A three-helix minibinder against a Streptomyces RICIN domain-containing protein

The surface this binder covers on its target, a RICIN domain-containing protein from Streptomyces, has two parts: a leucine- and alanine-rich helix near the N-terminus, and a patch of loops bearing aromatic, polar and charged side chains. All structures and binding outcomes here come from computation, and none has been measured.

Target sequence: MTLSRMRRALALAGLLAALASITPSSGAVSRAADPSRPAAVGPFQVKNQGTGRCMGMPPGDDRMRVWNCTSEPYQLWDLIADGRGRYHMVTRRDGRCLAGHANGPAGWATWLSDCDRSFTNVDQLWYVDPAHSAAPERIANLFGRALEPDRGWGGANESPVVTNDYDGRPNQRWTLIYGP

Starting binder, 74 residues: MKEEFKKEVMEVLKPIPDDPEAVKEIFDTLIKIAKMIYDKLKEEGKDEEAEKYYDMVLELLASNYEELEKLKKR

Here is the predicted structure of the unmutated complex.
Amino acid sequence: MTLSRMRRALALAGLLAALASITPSSGAVSRAADPSRPAAVGPFQVKNQGTGRCMGMPPGDDRMRVWNCTSEPYQLWDLIADGRGRYHMVTRRDGRCLAGHANGPAGWATWLSDCDRSFTNVDQLWYVDPAHSAAPERIANLFGRALEPDRGWGGANESPVVTNDYDGRPNQRWTLIYGP
Amino acid sequence: MKEEFKKEVMEVLKPIPDDPEAVKEIFDTLIKIAKMIYDKLKEEGKDEEAEKYYDMVLELLASNYEELEKLKKR
């Protein structure tokens, strides 16, 4: 990091700290909903509208892909709310969370990583509506990039799941289907 | 102060809108600092304030990212 960027980083750090001073104080500490232990909703298959395939990462793989849909645990997901409109997507395979670089370039891969119990890892926070069952919709990260099968694979089985700029095409829309 | 923060973030981003690695580094750094402040609030027992603070910062950064994407299309 250059000296110029270091000075700007310090200035922004000061502003980030100042933002904490304007956050409303609560006179009583409420812990009725601990973000580390909210109720899960699921299990769901996460089915892609454009390909008809389901998202999963089987044992031995190191990146997320879509597959011909099955009821195998690696294709089943629980959603756990962060309490602020975002979710962890937790695989039934091994209890890990869907992850992707939220602020990375378009087309970046997704994978599984250990779930952050504080719900502050932006790479594991997804906008997805577990109550939505009637129409496919996007699953998007903090910066609005949507999950899709890699377009270079032409909809094939095993296409990597990446995050890309949202354009509304069916490959960027998913249905949550209650699994067995 | 929210508008001042957003303005200062954009001043850092405007010179490098087409450098995705530099943009990512800046957002990662801001998120890391915000997480440190969040952790301090949690250590002080200010759980609700910590959650509101972090959510506010994430929404401000998402707004900055959206504004940057609009600039790249001009």

Each candidate is built on the running best, initially the starting binder, and compared with it. Mutated residues belong to the binder, and the partners they touch belong to the target.

The first candidate combines Phe27→Tyr, Ile33→Leu and Tyr38→Ser. Phe27 rests against Asn103 and Phe143, Ile33 against Ala13 and Leu16, and Tyr38 against Thr120. Computed binding drops sharply, and no reliable complex emerges. With three contact residues altered together, the cause cannot be located.

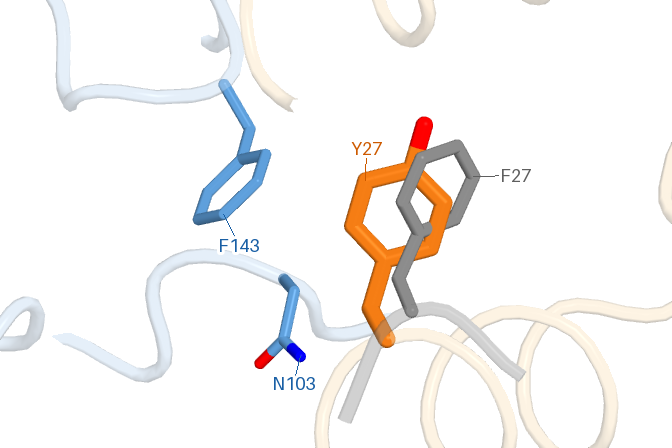
Phe27→Tyr beside Asn103 and Phe143, with the old side chain gray, the new one orange and target residues blue. Here and below, any dashes link polar atoms that lie close in one sampled model; the text goes by what most predictions agree on, which may be fewer bonds.

Next come Ala22→Met, Glu51→Leu and Ala62→Leu. Ala22 grazes Arg5, Glu51 forms a salt bridge with Arg84, and Ala62 brushes Leu142 and Phe143. This candidate is predicted to bind far more weakly, with no dependable placement. Leucine cannot pair with arginine, and bulkier replacements for the alanines may cause crowding.

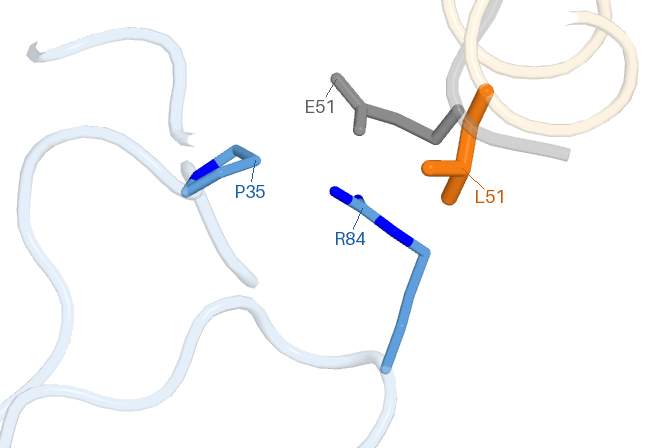
Glu51→Leu, overlaid on the earlier pose, with the target's Pro35 and Arg84.

The third candidate carries Lys24→Arg, Glu51→Gln and Tyr54→His. Lys24 lies along His101, Asn103 and Gly104, Glu51 pairs with Arg84, and Tyr54 hydrogen-bonds to the Thr120 backbone. Computed binding falls steeply, and the binder's position becomes uncertain. Losing a charge pair and shortening the reach to Thr120 could both contribute.

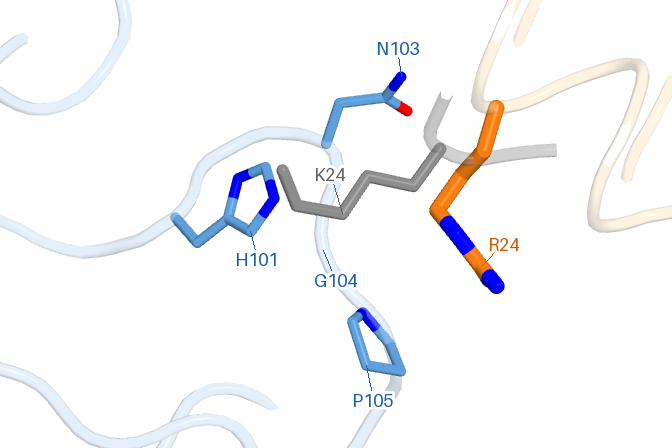
Lys24→Arg beside the target's His101, Asn103, Gly104 and Pro105.

Glu49→Gln, Lys52→Glu and Tyr65→Phe follow. Glu49 hydrogen-bonds to Ser25, Lys52 skims Thr23 and Pro24, and Tyr65 touches Phe143 while hydrogen-bonding to Arg145. The candidate is predicted to bind more tightly and becomes the running best, carrying all three forward. Gln49 hydrogen-bonds to the Ala20 backbone and touches Thr23, Glu52 takes over the Arg84 salt bridge from the binder's Glu51, and Phe65 lies against Phe143 and Arg145. An acid near arginine and an amide able to donate to a backbone carbonyl both make chemical sense, though their contributions cannot be separated.

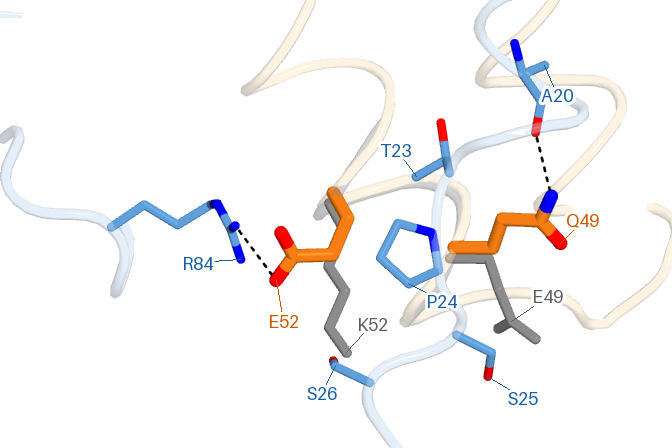
Glu49→Gln and Lys52→Glu near the target's Ala20, Thr23, Ser25 and Arg84.

Candidate five tries Ile31→His, Tyr54→Phe and Ser63→Glu. Ile31 touches Val122, Tyr54 bonds to the Thr120 backbone, and Ser63 has no lasting partner. Computed binding goes down a long way. Phe54 still touches Thr120 but loses the hydrogen bond, His31 makes one to that backbone instead, and Glu63 stays free. A polar ring may be a poor neighbor for Val122.

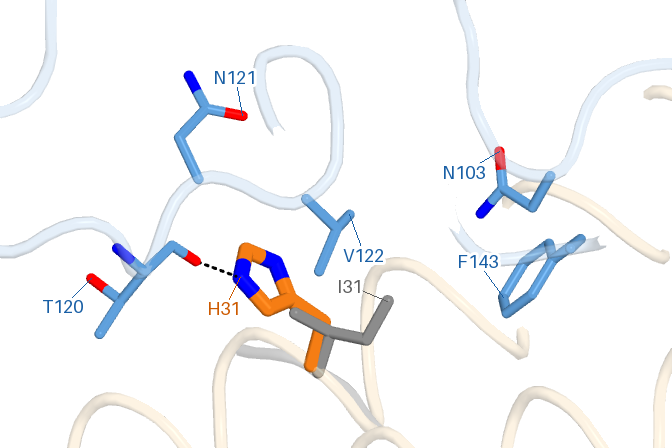
Ile31→His with the target's Thr120, Val122 and Phe143.

In the sixth, Glu21→Phe joins Ile31→His and Ile33→Glu. Glu21 has no regular contact, Ile31 meets Val122, and Ile33 meets Leu16. Much weaker binding is predicted. Phe21 reaches His101, Pro105 and Trp108, His31 stays by Val122, and Glu33 touches Ala13 instead of Leu16. The binder's Glu52 also loses Arg84 to Glu51. His31 is shared with the previous candidate, making it a suspect.

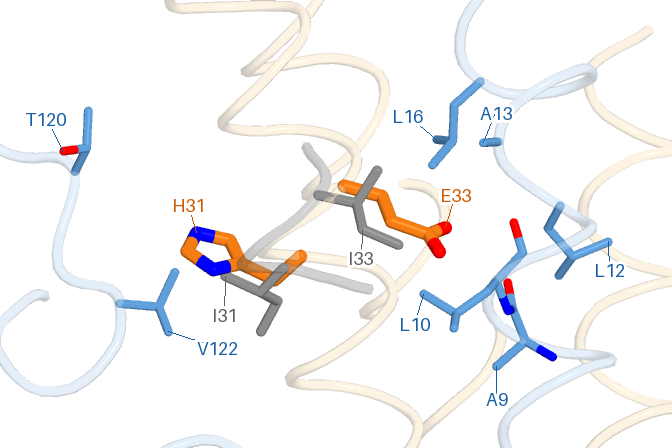
Ile31→His and Ile33→Glu near the target's Ala13, Leu16, Thr120 and Val122.

The seventh makes Gln49→Glu, Asp55→Glu and Phe65→Met. Gln49 bonds to the Ala20 backbone, Asp55 pairs with Arg84 and Arg86, and Phe65 contacts Phe143 and Arg145. Predicted binding is far weaker, without a trustworthy pose. Glutamate cannot donate glutamine's hydrogen bond, the longer acid may misalign the salt bridges, and methionine lacks a flat ring.

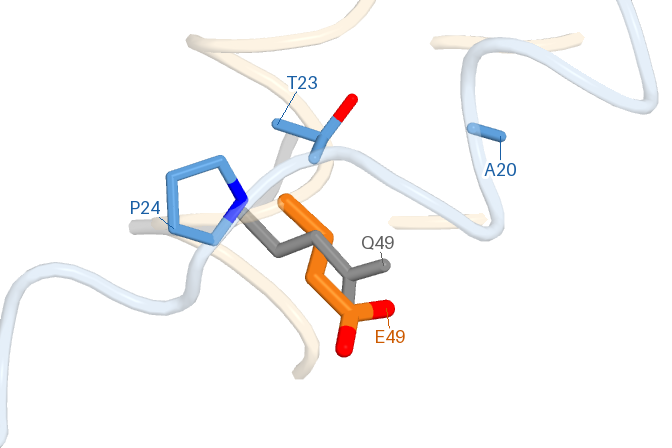
Gln49→Glu, overlaid on the earlier pose, near the target's Ala20, Thr23 and Pro24.

Phe5→Leu, Ile31→Val and Glu48→Gln are tested together. Phe5 spans Leu12, Leu16 and Leu19, Ile31 touches Val122, and Glu48 grazes Ser26. Computed binding goes down heavily. Leu5 touches Leu15 and Leu16 but gives up Leu12 and Leu19, while Val31 keeps Val122 and Gln48 finds Val29. The smaller side chains probably cover the nonpolar surface less well.

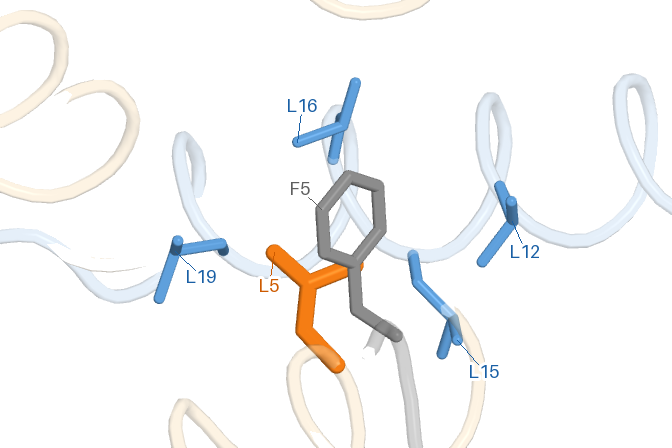
Phe5→Leu against the target's Leu12, Leu15, Leu16 and Leu19.

Candidate nine has Glu21→Phe, Glu69→Lys and Lys72→Arg. Glu21 is unengaged, Glu69 pairs with Arg145 but sits near the like-charged Asp165, and Lys72 is close to Arg145. Computed binding goes up, and all three mutations enter the running best. Phe21 settles against Pro105 and Trp108, Lys69 forms a salt bridge with Asp165, and Arg72 remains beside a like charge. Added ring contact and a repulsion turned into attraction are the likely gains, although Phe21 did not rescue candidate six.

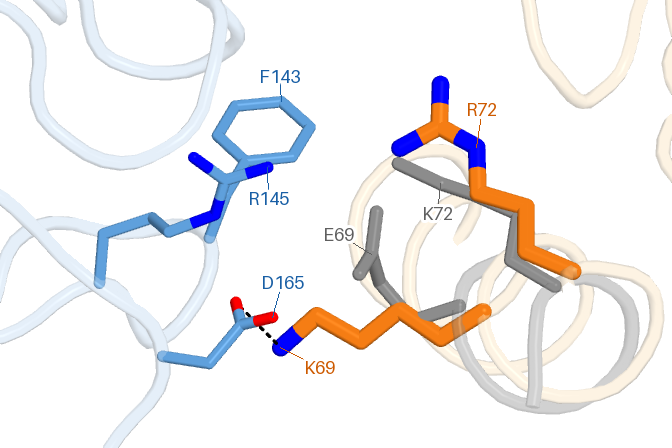
Glu69→Lys and Lys72→Arg near the target's Phe143, Arg145 and Asp165.

The tenth introduces Pro20→Glu, Ile33→Glu and Ser63→Asp. Pro20 touches Pro105, Ile33 touches Leu16, and Ser63 has no partner. Computed binding is essentially unchanged, so the running best stays. Glu20 keeps Pro105 and hydrogen-bonds to the Ala106 backbone, Glu33 only skims the target helix, and Asp63 contacts nothing consistently. Unless effects cancel, these positions tolerate acids, which further implicates His31 in candidates five and six.

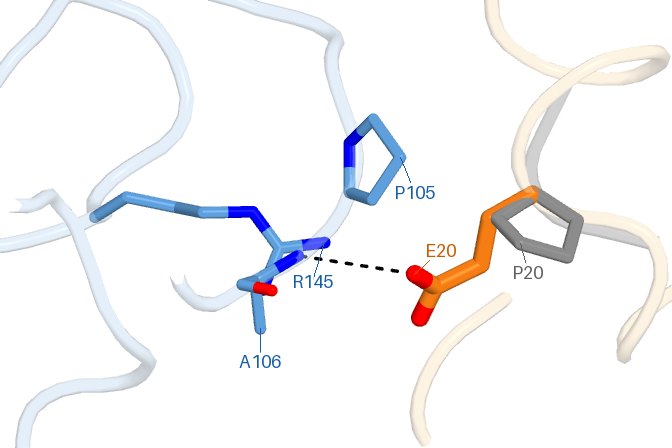
Pro20→Glu near the target's Pro105, Ala106 and Arg145.

Next are Lys24→Arg, Tyr53→Arg and Leu60→Ala. Lys24 lines the His101 loop and Leu60 brushes Leu19. Tyr53 covers Leu16, Leu19, Ala20 and Thr23, and bonds to the Leu16 backbone. The candidate is predicted to bind much more weakly. The binder shifts, Arg53 bonds to the Leu19 and Ile22 backbones, Arg24 loses His101, and Ala60 is out of contact. The binder's Phe5 also leaves Leu12. Arginine probably cannot replace a ring on this greasy surface.

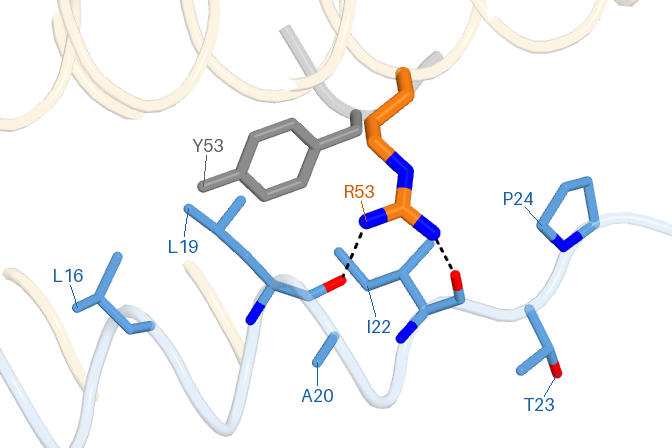
Tyr53→Arg beside the target's Leu16, Leu19, Ala20, Ile22 and Thr23.

Candidate twelve brings Phe21→Pro, Val57→Arg and Phe65→Tyr. Phe21 contacts Pro105 and Trp108, Val57 contacts Leu16, and Phe65 meets Asn103, Phe143 and Arg145. Computed binding plunges, and no convincing complex forms. Forcing a long, charged side chain against Leu16 seems a likelier culprit than Tyr65, which the starting binder accommodated.

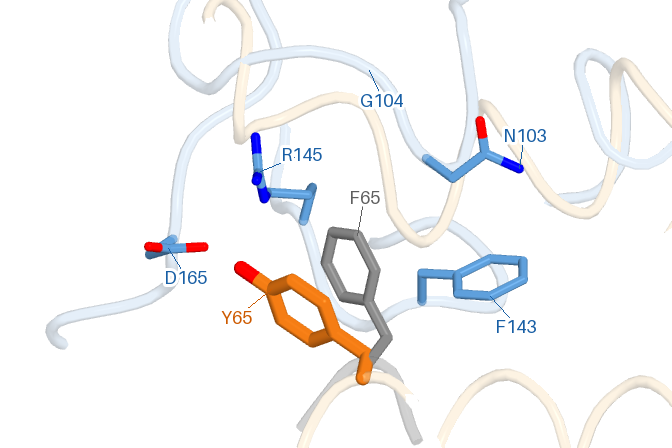
Phe65→Tyr, overlaid on the earlier pose, near the target's Asn103, Phe143 and Arg145.

The thirteenth combines Lys24→Arg, Gln49→Glu and Asp55→Glu. Lys24 touches the His101 loop, Gln49 now bonds to the Ala20 and Thr23 backbones, and Asp55 pairs with Arg31, Arg84 and Arg86. The prediction is for far weaker binding. Arg24 again loses His101, Glu49 trades its hydrogen bonds for contact with Pro24, and Glu55 keeps a salt bridge only to Arg86. These conservative swaps appear to spoil a precise polar fit.

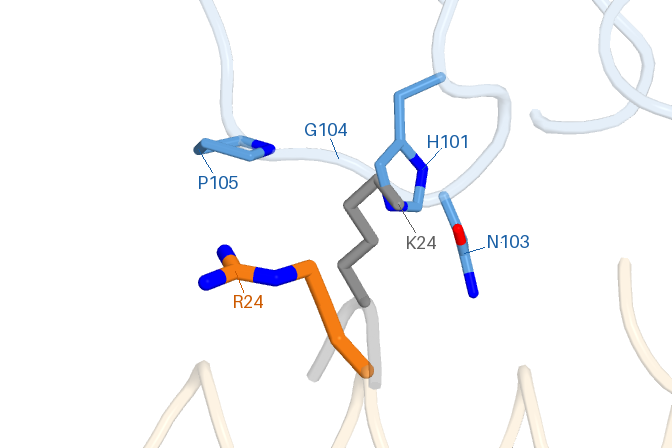
Lys24→Arg with the target's His101, Asn103 and Gly104.

Then come Lys24→Gln, Asp28→Pro and Ala62→Ser. Lys24 and Asp28 both engage Asn103, the latter through a hydrogen bond, while Ala62 grazes Leu142 and Phe143. Computed binding is greatly reduced, with the placement unresolved. Proline cannot make that hydrogen bond and probably distorts the binder's second helix.

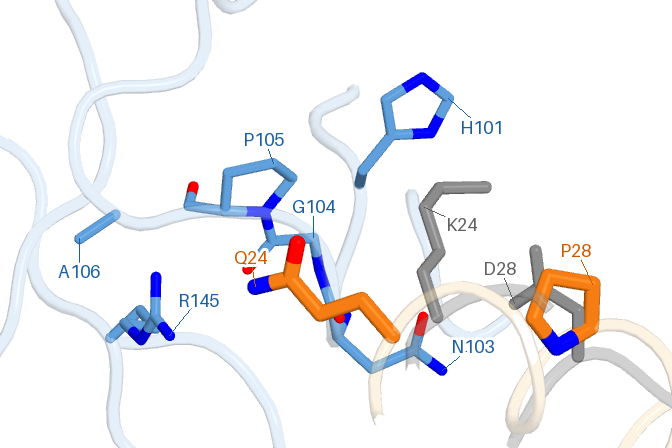
Lys24→Gln and Asp28→Pro, overlaid on the earlier pose, near the target's His101, Asn103 and Gly104.

Candidate fifteen contains Ala34→Leu, Leu41→Ile and Asp55→Glu. Ala34 lightly touches Leu16, Leu41 lightly touches Ala20, and Asp55 sits among the arginines. It is predicted to bind far more weakly and finds no secure pose. Glu55 again accompanies a large loss, though Leu34 might also crowd the target helix.

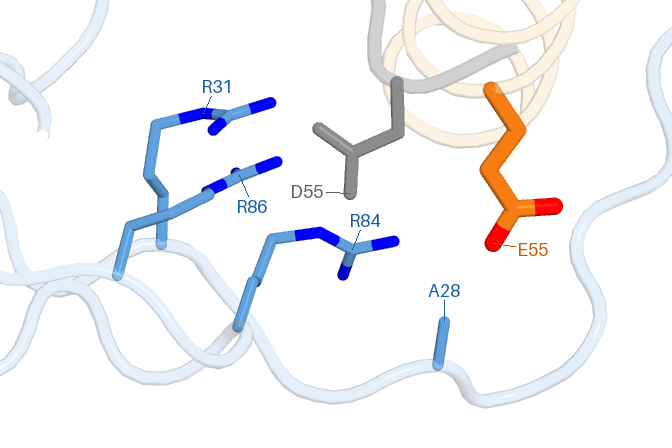
Asp55→Glu, overlaid on the earlier pose, among the target's Arg31, Arg84 and Arg86.

The sixteenth tries Phe27→Trp, Leu30→Ala and Ile37→Gln. Phe27 meets Asn103 and Phe143, Leu30 meets Leu12 and Leu16, and Ile37 meets Leu16 and Ala17. Computed binding goes down sharply. The arrangement shifts, with Trp27 and Ala30 now touching Leu15 and Gln37 losing contact. Removing the nonpolar side chains around Leu16 probably lets the target helix slip.

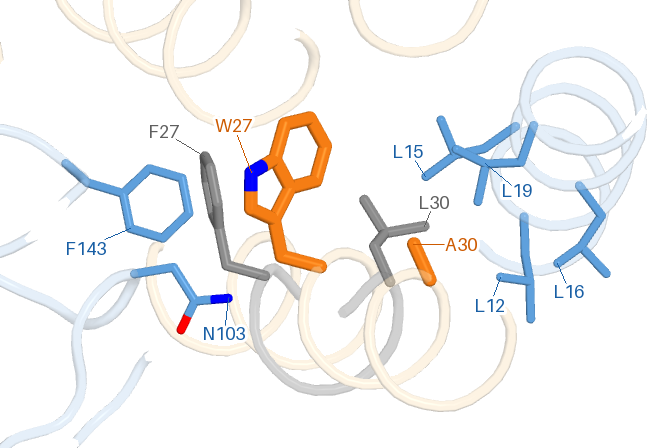
Phe27→Trp and Leu30→Ala near the target's Leu12, Leu15, Leu16 and Phe143.

Glu52→Gln, Tyr53→Leu and Asp55→Met come next. Glu52 pairs with Arg84, Tyr53 lies along the target helix, and Asp55 engages the arginine cluster. Predicted binding weakens drastically, and the pose is unreliable. The arginines are deprived of acidic partners and Leu53 cannot supply tyrosine's hydrogen bond, either of which could matter.

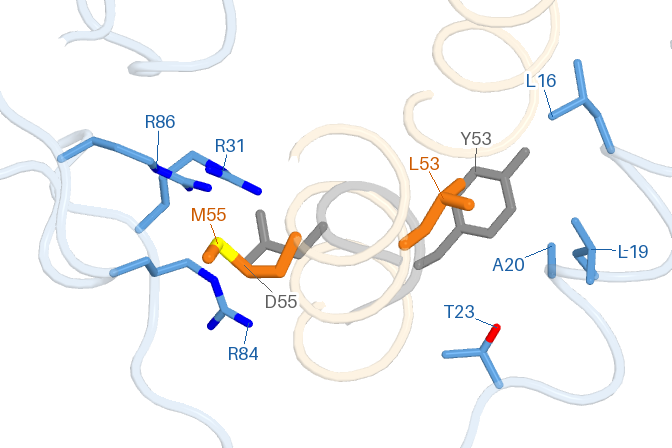
Tyr53→Leu and Asp55→Met, overlaid on the earlier pose, near the target's Leu16, Leu19, Arg31, Arg84 and Arg86.

Candidate eighteen makes Glu52→Lys, Tyr54→Phe and Lys69→Glu. Glu52 pairs with Arg84, Tyr54 bonds to the Thr120 backbone, and Lys69 pairs with Asp165. Computed binding goes down, plainly but not drastically. Lys52 and Glu69 make only glancing contacts, and Phe54 touches Thr120 without the hydrogen bond. The binder's Glu51 recovers Arg84, which may cushion the loss.

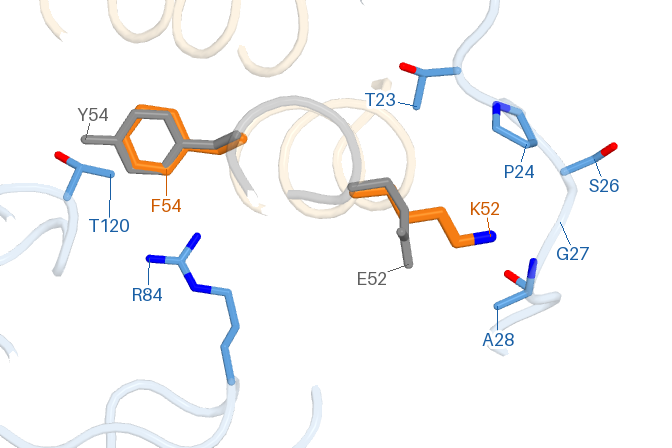
Glu52→Lys and Tyr54→Phe near the target's Thr23, Pro24, Arg84 and Thr120.

The best design overall is candidate nine, carrying Glu21→Phe, Glu49→Gln, Lys52→Glu, Tyr65→Phe, Glu69→Lys and Lys72→Arg. It is predicted to bind far more tightly than the starting binder, with a confidently modelled interface.

Final binder: MKEEFKKEVMEVLKPIPDDPFAVKEIFDTLIKIAKMIYDKLKEEGKDEQAEEYYDMVLELLASNFEELKKLRKR

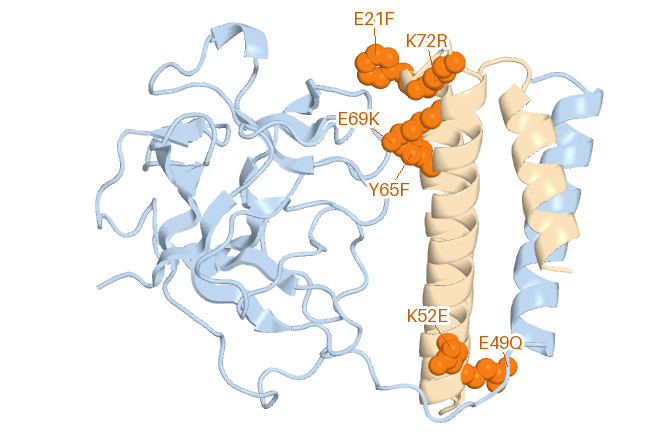
The final complex, with the target pale blue, the binder pale orange and side chains that differ from the start as orange spheres.

The predictions favor a nonpolar cradle for the target's Leu12, Leu16 and Leu19, built from the binder's Phe5, Leu30, Ile37, Tyr53 and Val57. Across the loops, they favor Phe21 against the target's Pro105 and Trp108, and Phe27, Ile31 and Phe65 around its Phe143. They also favor matched charges, with the binder's Glu51, Glu52 and short Asp55 facing the target's Arg31, Arg84 and Arg86, and Lys69 facing its Asp165. The binder's Gln49, Tyr53 and Tyr54 supply hydrogen bonds to target backbone, while its Lys24 and Asp28 hold the target's Asn103 loop.

Binder positions 20, 33 and 63 appear more forgiving. Because mutations always came in groups, the warnings are inferences, but the predictions argue against shrinking or charging the cradle, putting histidine at binder position 31 or proline at 28, and assuming that Lys24→Arg or Asp55→Glu is harmless because it keeps the charge.